# Mutating a nanobody against guanosine polyphosphate pyrophosphohydrolase

The target is guanosine polyphosphate pyrophosphohydrolase from Actinomycetes.

Target sequence: MTALNLLVVYTDRLAECRDFYSELGLDLVAEKHGDGPEHYAAVLADGAVIEFYPAGDRPPTGRLRLGLSVAGAQSRTVRDPDGRTVVVNGV

Starting nanobody, numbered sequentially along the chain: QVQLQESGGGLVQAGGSLRLSCAASGQTFSDYDIGWFRQAPGKEREFVALISRSGIFTYYADSVQGRFTISRDNAETTVYLQMNSLKPEDTAVYYCAALRNISRIRGGAADYWGQGTQVTVSS

Every structure and outcome here is a computer prediction, and none has been measured in an experiment.

1. Problem: What happens when the binder's CDR2 loop takes serine 52 to aspartate and threonine 58 to aspartate? Solution: The calculation strongly disfavors this variant. In the parent, Ser52 hydrogen-bonds to target Glu23 and Thr58 pairs backbones with target Gln74, but the variant cannot be placed reliably. Repulsion between Asp52 and the acidic Glu23 is plausible, though either mutation could be responsible.

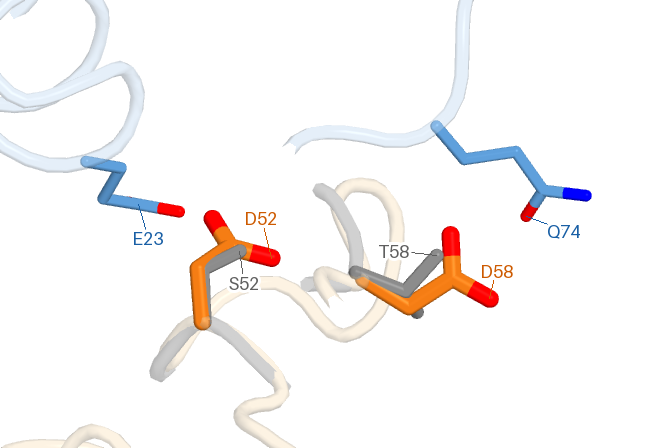
Serine 52 and threonine 58 to aspartate, overlaid on the parent's pose, with old side chains gray, new ones orange, and target Glu23 and Gln74 blue. Each close-up shows one of several predicted models, with close polar atoms joined by dashes; the text goes by what most predictions agree on, which may be fewer bonds.

2. Problem: How does the binder fare with isoleucine 34 to methionine and serine 52 to threonine? Solution: It is more likely to bind, by the model, and becomes the parent. Position 34 makes no lasting target contact before or after, and Thr52 keeps serine's hydrogen bond and packing with target Glu23. Binder Tyr59 gains contact with target Val70 but loses its bond to the Leu24 backbone, while binder Arg53 and Ile102 stop packing against Glu23. Threonine's extra methyl group may steady the loop, but this pair does not separate the two mutations.

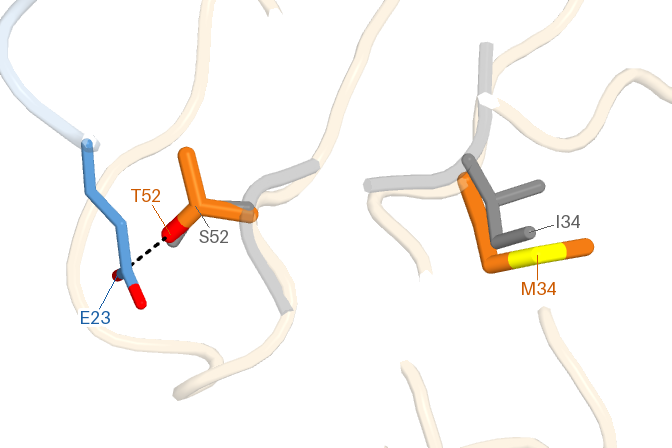
Serine 52 to threonine and isoleucine 34 to methionine, with target Glu23.

3. Problem: What does serine 54 to glycine do? Solution: The calculation disfavors it. The binder's hydroxyl bond to target Glu23 gives way to a backbone bond, and the pose shifts. Binder Arg53 picks up target Ser22 and Glu23, but hydrogen bonds from binder Ile56 to target Arg76 and from binder Thr58 to target Gln74 disappear. Serine probably helps hold the loop in register.

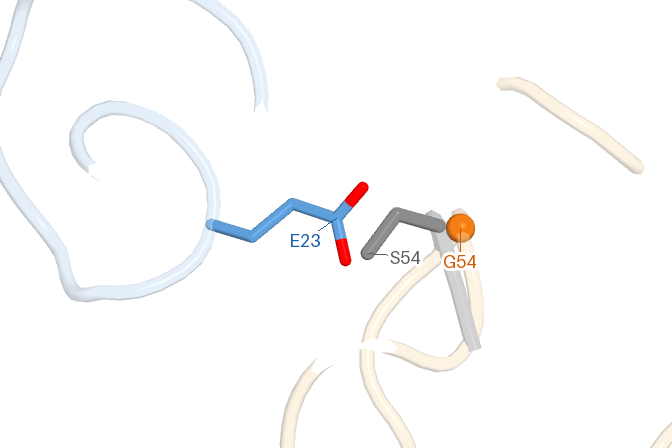
Serine 54 to glycine near target Glu23, with the parent overlaid on the new pose.

4. Problem: What follows from isoleucine 56 to glutamate? Solution: Binding becomes far less likely, by the model. Glu56 keeps the backbone bond to target Arg76 and adds a salt bridge to it, but gives up isoleucine's contact with target Phe20. Binder Thr58 and Tyr60 also let go of target Gln74. The new charge pair apparently cannot repay those losses.

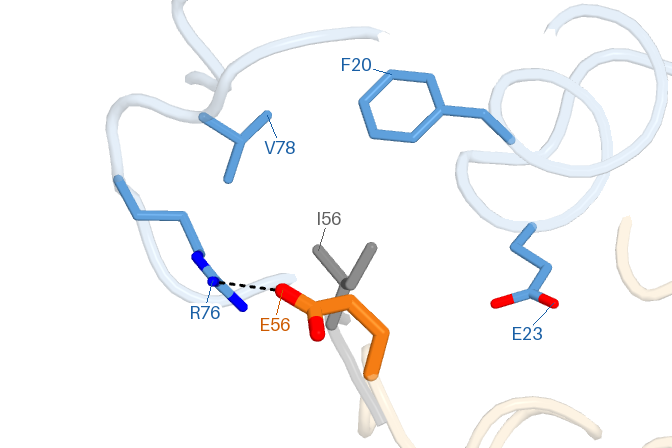
Isoleucine 56 to glutamate, with target Phe20, Glu23, Arg76 and Val78.

5. Problem: How does arginine 106 to aspartate, in the binder's CDR3, compare with the parent? Solution: It is disfavored by the calculation. Arg106 only grazes target Ala71, and Asp106 has no lasting partner. Binder Tyr59 and Ile102 actually regain contacts with target Leu24 and Glu23, respectively, so the contacts do not readily explain the result.

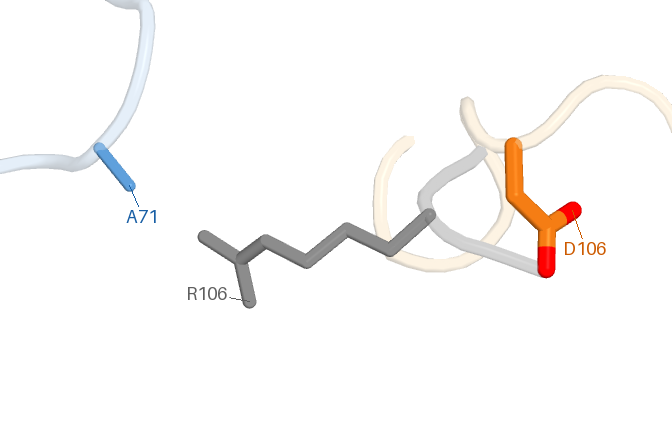
Arginine 106 to aspartate, with target Ala71.

6. Problem: What about phenylalanine 57 to tryptophan together with tyrosine 59 to tryptophan? Solution: The model rates this variant far less likely to bind. The parent's Phe57 nestles against target Phe20, Glu23, Leu24 and Val78, while its Tyr59 lies against target Val70, Gly72 and Ala73 and bonds to the Glu23 backbone. With both rings enlarged, no dependable binding mode emerges, suggesting that at least one site lacks room.

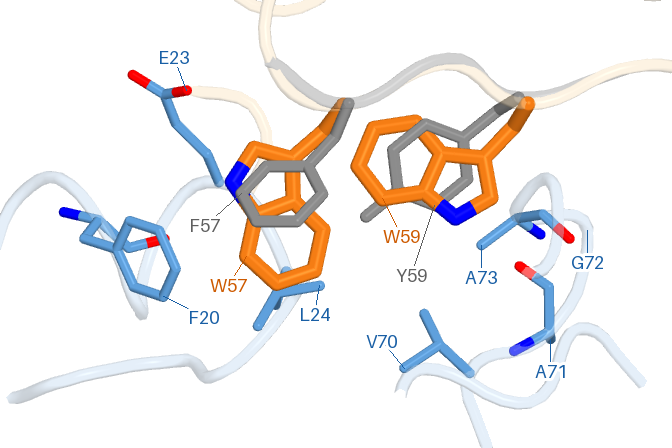
Phenylalanine 57 and tyrosine 59 to tryptophan, overlaid on the parent's pose, with target Phe20, Glu23, Leu24 and Val70 to Ala73.

7. Problem: What comes of threonine 58 to isoleucine with arginine 106 to phenylalanine? Solution: The pair is strongly disfavored by the calculation. The parent's Thr58 bonds to target Gln74 through both backbone and side chain, and its Arg106 brushes target Ala71. Both replacements are nonpolar, but the variant's placement is too uncertain to show which does the damage.

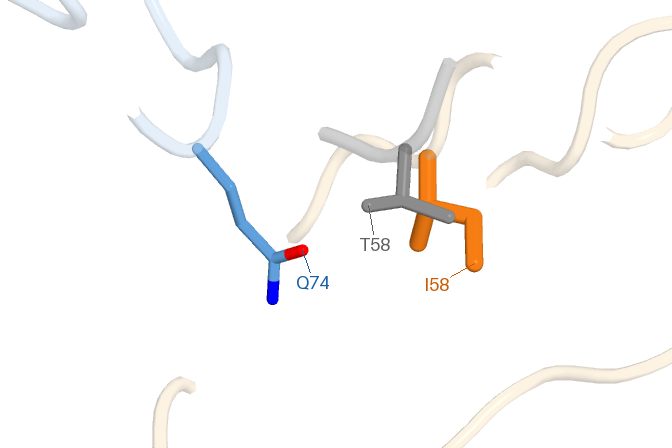
Threonine 58 to isoleucine, with target Gln74.

8. Problem: What is the effect of leucine 99 to alanine, in CDR3? Solution: The calculation favors it, and this variant becomes the parent. Neither residue holds a contact with the target, yet binder Ile102 now rests against target Glu23, and binder Arg106 bonds to the backbone of target Ala71. A smaller side chain may let CDR3 settle closer to the surface.

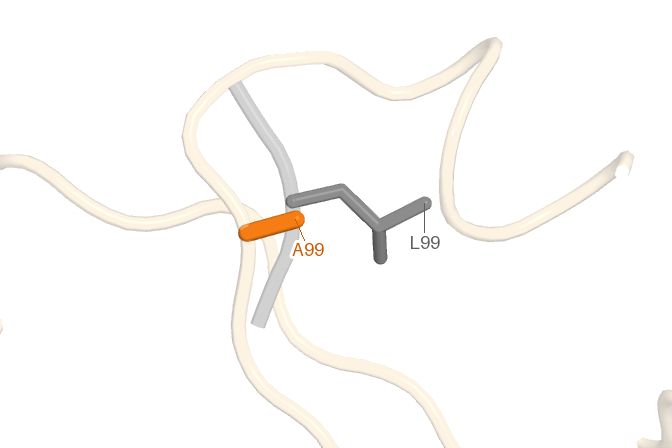
Leucine 99 to alanine, with no target residue near enough to draw.

9. Problem: How do serine 54 to asparagine and tyrosine 59 to tryptophan fare together? Solution: By the model, the variant is much less likely to bind. Both original side chains offer a hydroxyl to target Glu23, and with the replacements the prediction finds no convincing arrangement. Added bulk or altered hydrogen-bond geometry at either position could be the cause.

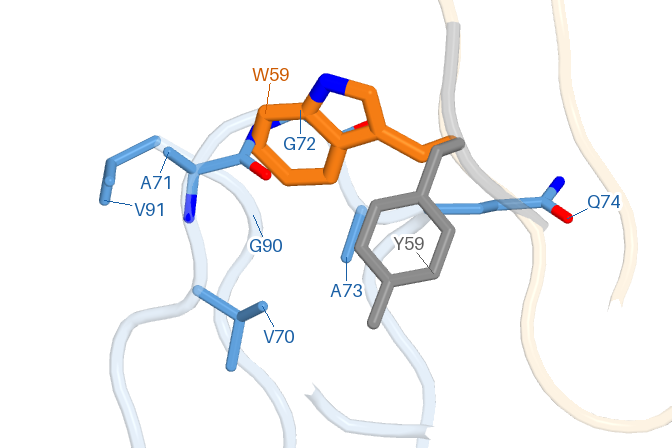
Tyrosine 59 to tryptophan, overlaid on the parent's pose, with target Val70 to Gln74, Gly90 and Val91.

10. Problem: What happens with arginine 53 to tryptophan and isoleucine 56 to arginine? Solution: This combination is disfavored by the calculation. Where Arg53 hardly reaches target Glu23, Trp53 bonds to it and also contacts target Asp19. Arg56 stays against target Phe20 and trades the backbone bond to target Arg76 for a salt bridge with Glu23. However, binder Phe57 loses target Val78 and binder Thr58 loses its bonds to target Gln74, which seems to outweigh the gains.

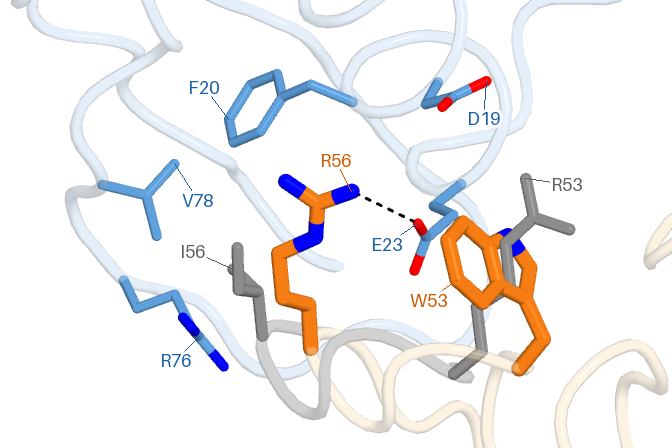
Isoleucine 56 to arginine and arginine 53 to tryptophan, with target Asp19, Phe20, Glu23, Arg76 and Val78.

11. Problem: Where do threonine 58 to histidine and tyrosine 59 to valine lead? Solution: The calculation strongly disfavors them. The parent's residues hold target Gln74 and the stretch around Gly72, whereas the variant has no trustworthy docking position. Valine lacks tyrosine's reach and its hydroxyl for the target's Glu23 backbone, though histidine may also contribute.

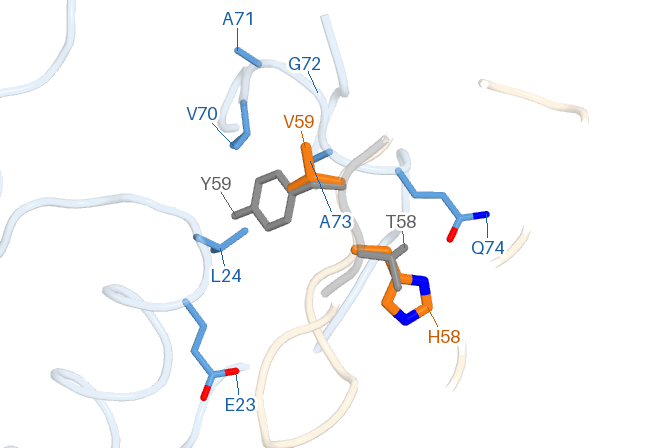
Tyrosine 59 to valine and threonine 58 to histidine, overlaid on the parent's pose, with target Glu23, Leu24 and Val70 to Gln74.

12. Problem: What if the binder takes serine 54 to lysine and tyrosine 59 to arginine? Solution: Predicted binding is far less likely. The hydroxyl groups that bond to target Glu23 are gone, and the model cannot settle on a complex. Positive charges might seem to suit a glutamate, but these long, flexible side chains probably cannot reproduce the original fit.

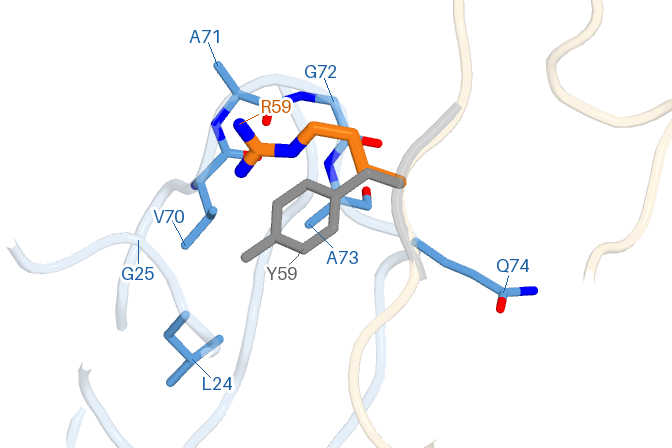
Tyrosine 59 to arginine, overlaid on the parent's pose, with target Leu24, Gly25 and Val70 to Gln74.

13. Problem: How does the model respond to threonine 52 to arginine and threonine 58 to tryptophan? Solution: It strongly disfavors the variant. The parent's compact threonines bond to target Glu23 and Gln74, and their much larger replacements leave the binder without a reliable placement. Crowding at either site is a reasonable guess.

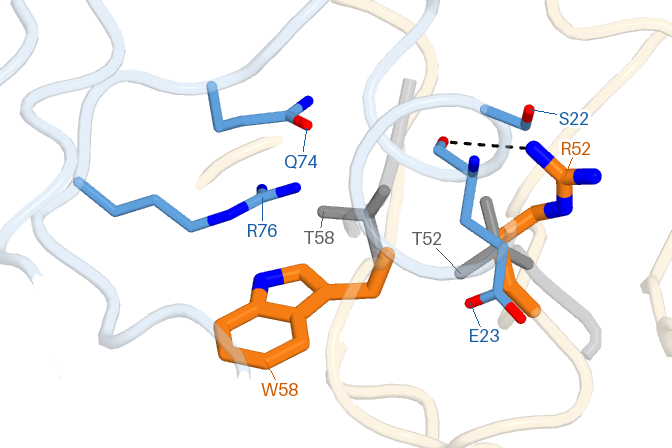
Threonine 58 to tryptophan and threonine 52 to arginine, with target Ser22, Glu23, Gln74 and Arg76.

14. Problem: What results from serine 54 to histidine with isoleucine 56 to tyrosine? Solution: The variant is far less likely to bind, by the model. Both new residues contact target Asp19 and bond to Glu23, and Tyr56 retains contact with target Phe20. But the pose moves: binder Thr58 leaves target Gln74 for Arg76, and binder Tyr59 loses its bond to the Glu23 backbone. The rings appear to gain local contacts at the cost of the loop's alignment.

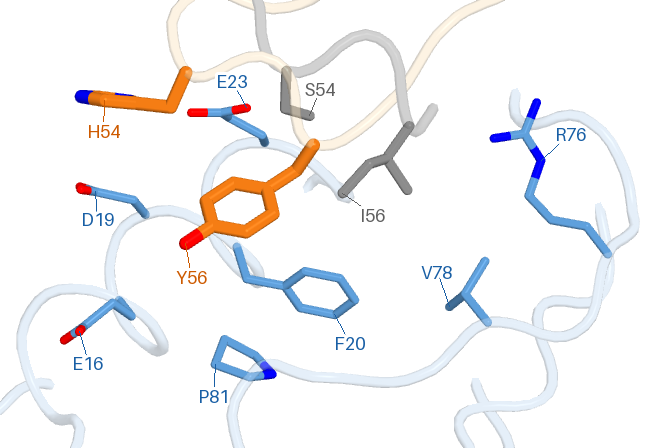
Isoleucine 56 to tyrosine and serine 54 to histidine, with target residues including Asp19, Phe20, Glu23 and Arg76.

15. Problem: What does threonine 52 to serine do on its own? Solution: This reversal is strongly disfavored by the calculation. Thr52 bonds to and rests against target Glu23, and with serine the complex becomes uncertain. That points to a role for the methyl group in this parent. The starting design docks with Ser52, however, so the effect probably depends on the surrounding sequence.

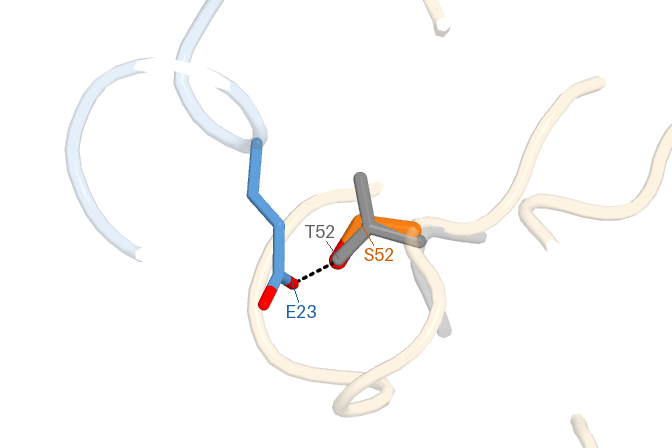
Threonine 52 to serine, with target Glu23.

16. Problem: How does isoleucine 56 to phenylalanine fare? Solution: The model finds binding much less likely. Phe56 keeps the backbone bond to target Arg76 but lies against target Val78 instead of Phe20. Binder Phe57 loses Val78, and binder Thr58 again loses its bonds to target Gln74. Shape seems to matter here beyond hydrophobicity alone.

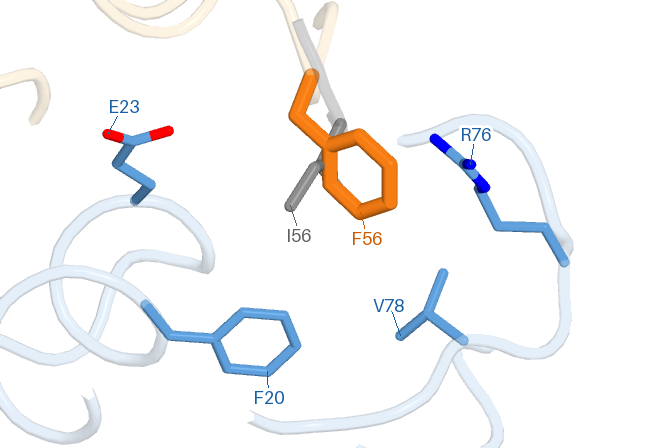
Isoleucine 56 to phenylalanine, with target Phe20, Glu23, Arg76 and Val78.

17. Problem: What about aspartate 33 to serine, in CDR1, with threonine 58 to leucine? Solution: The pair is favored by the calculation and is carried into the new parent. Leu58 preserves the backbone pairing with target Gln74 and replaces threonine's side-chain bond with packing. Position 33 has no lasting target contact either way, although the mutation removes a negative charge. Either change could supply the gain.

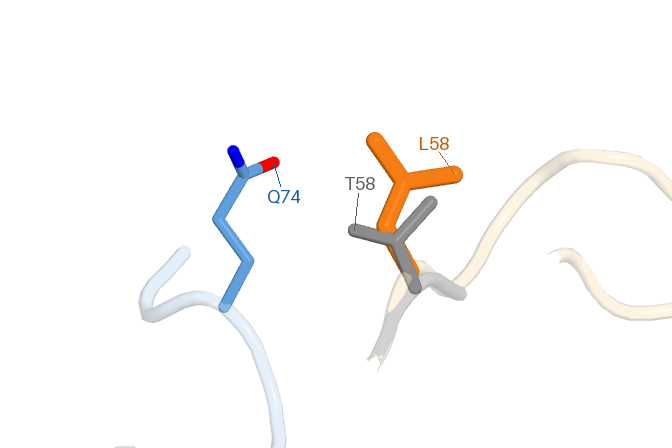
Threonine 58 to leucine, with target Gln74.

18. Problem: What follows from isoleucine 102 to proline and arginine 106 to lysine? Solution: By the model, this variant is less likely to bind. Pro102 gives up isoleucine's contact with target Glu23, and Lys106 merely skims target Gly25 where arginine bonds to the Ala71 backbone. Binder Tyr59 regains its bond to target Leu24, apparently too little to offset the loosened CDR3.

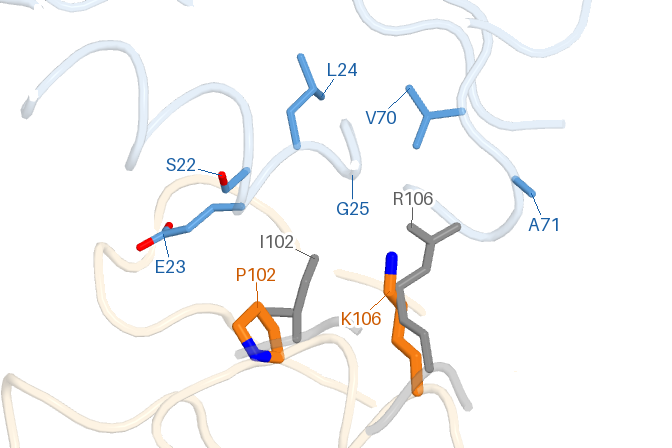
Isoleucine 102 to proline and arginine 106 to lysine, with target Ser22 to Gly25, Val70 and Ala71.

19. Problem: What is the effect of serine 54 to asparagine alone? Solution: The calculation strongly disfavors it. Ser54 holds target Glu23 through both backbone and hydroxyl, while the variant cannot be docked with any certainty. Asparagine can also donate hydrogen bonds, but its longer side chain probably does not suit the spacing.

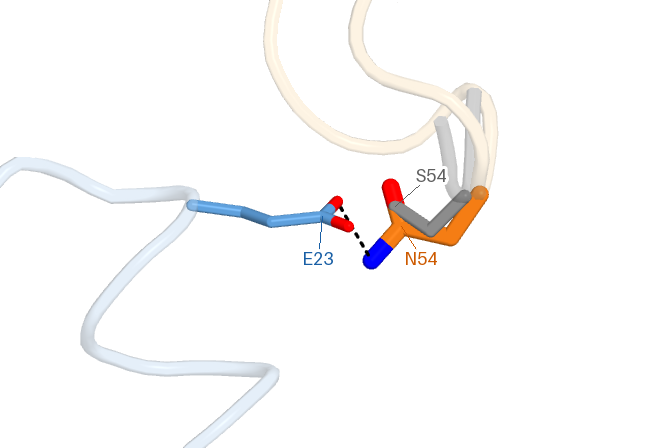
Serine 54 to asparagine, with target Glu23.

The best design overall is variant 17, which the calculation strongly favors over the start and models with a confident interface. It carries aspartate 33 to serine, isoleucine 34 to methionine, serine 52 to threonine, threonine 58 to leucine and leucine 99 to alanine.

Final sequence: QVQLQESGGGLVQAGGSLRLSCAASGQTFSDYSMGWFRQAPGKEREFVALITRSGIFLYYADSVQGRFTISRDNAETTVYLQMNSLKPEDTAVYYCAAARNISRIRGGAADYWGQGTQVTVSS

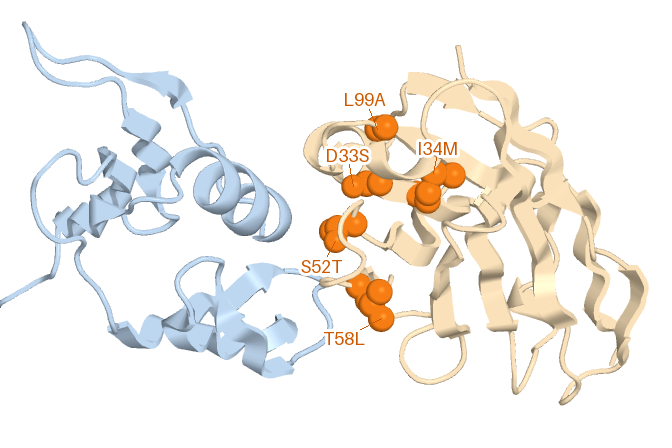
The final complex, with the target pale blue, the binder pale orange and side chains that differ from the start as orange spheres.

Against this target, the predictions favor an interface carried by CDR2. Target Glu23 is best met by small hydroxyl side chains, the binder's Thr52 and Ser54. The hydrophobic patch of target Phe20, Leu24 and Val78 suits the binder's branched Ile56 and aromatic Phe57, while binder Tyr59 spans from the Glu23 backbone to target Val70, Gly72 and Ala73. Binder Leu58 and Tyr60 pair backbones with target Gln74 and Gly72. In CDR3, the model prefers a small residue at 99, with Ile102 and Arg106 supplying supporting contacts.

The predictions argue against enlarging position 54 and against charged or aromatic residues at 56. They also disfavor charge at 52 and replacing the rings at 57 and 59, though those mutations appear only in pairs. Above all, they favor preserving the backbone pairing with target Gln74: every variant that trades it for new contacts, even a salt bridge, is predicted to be less likely to bind.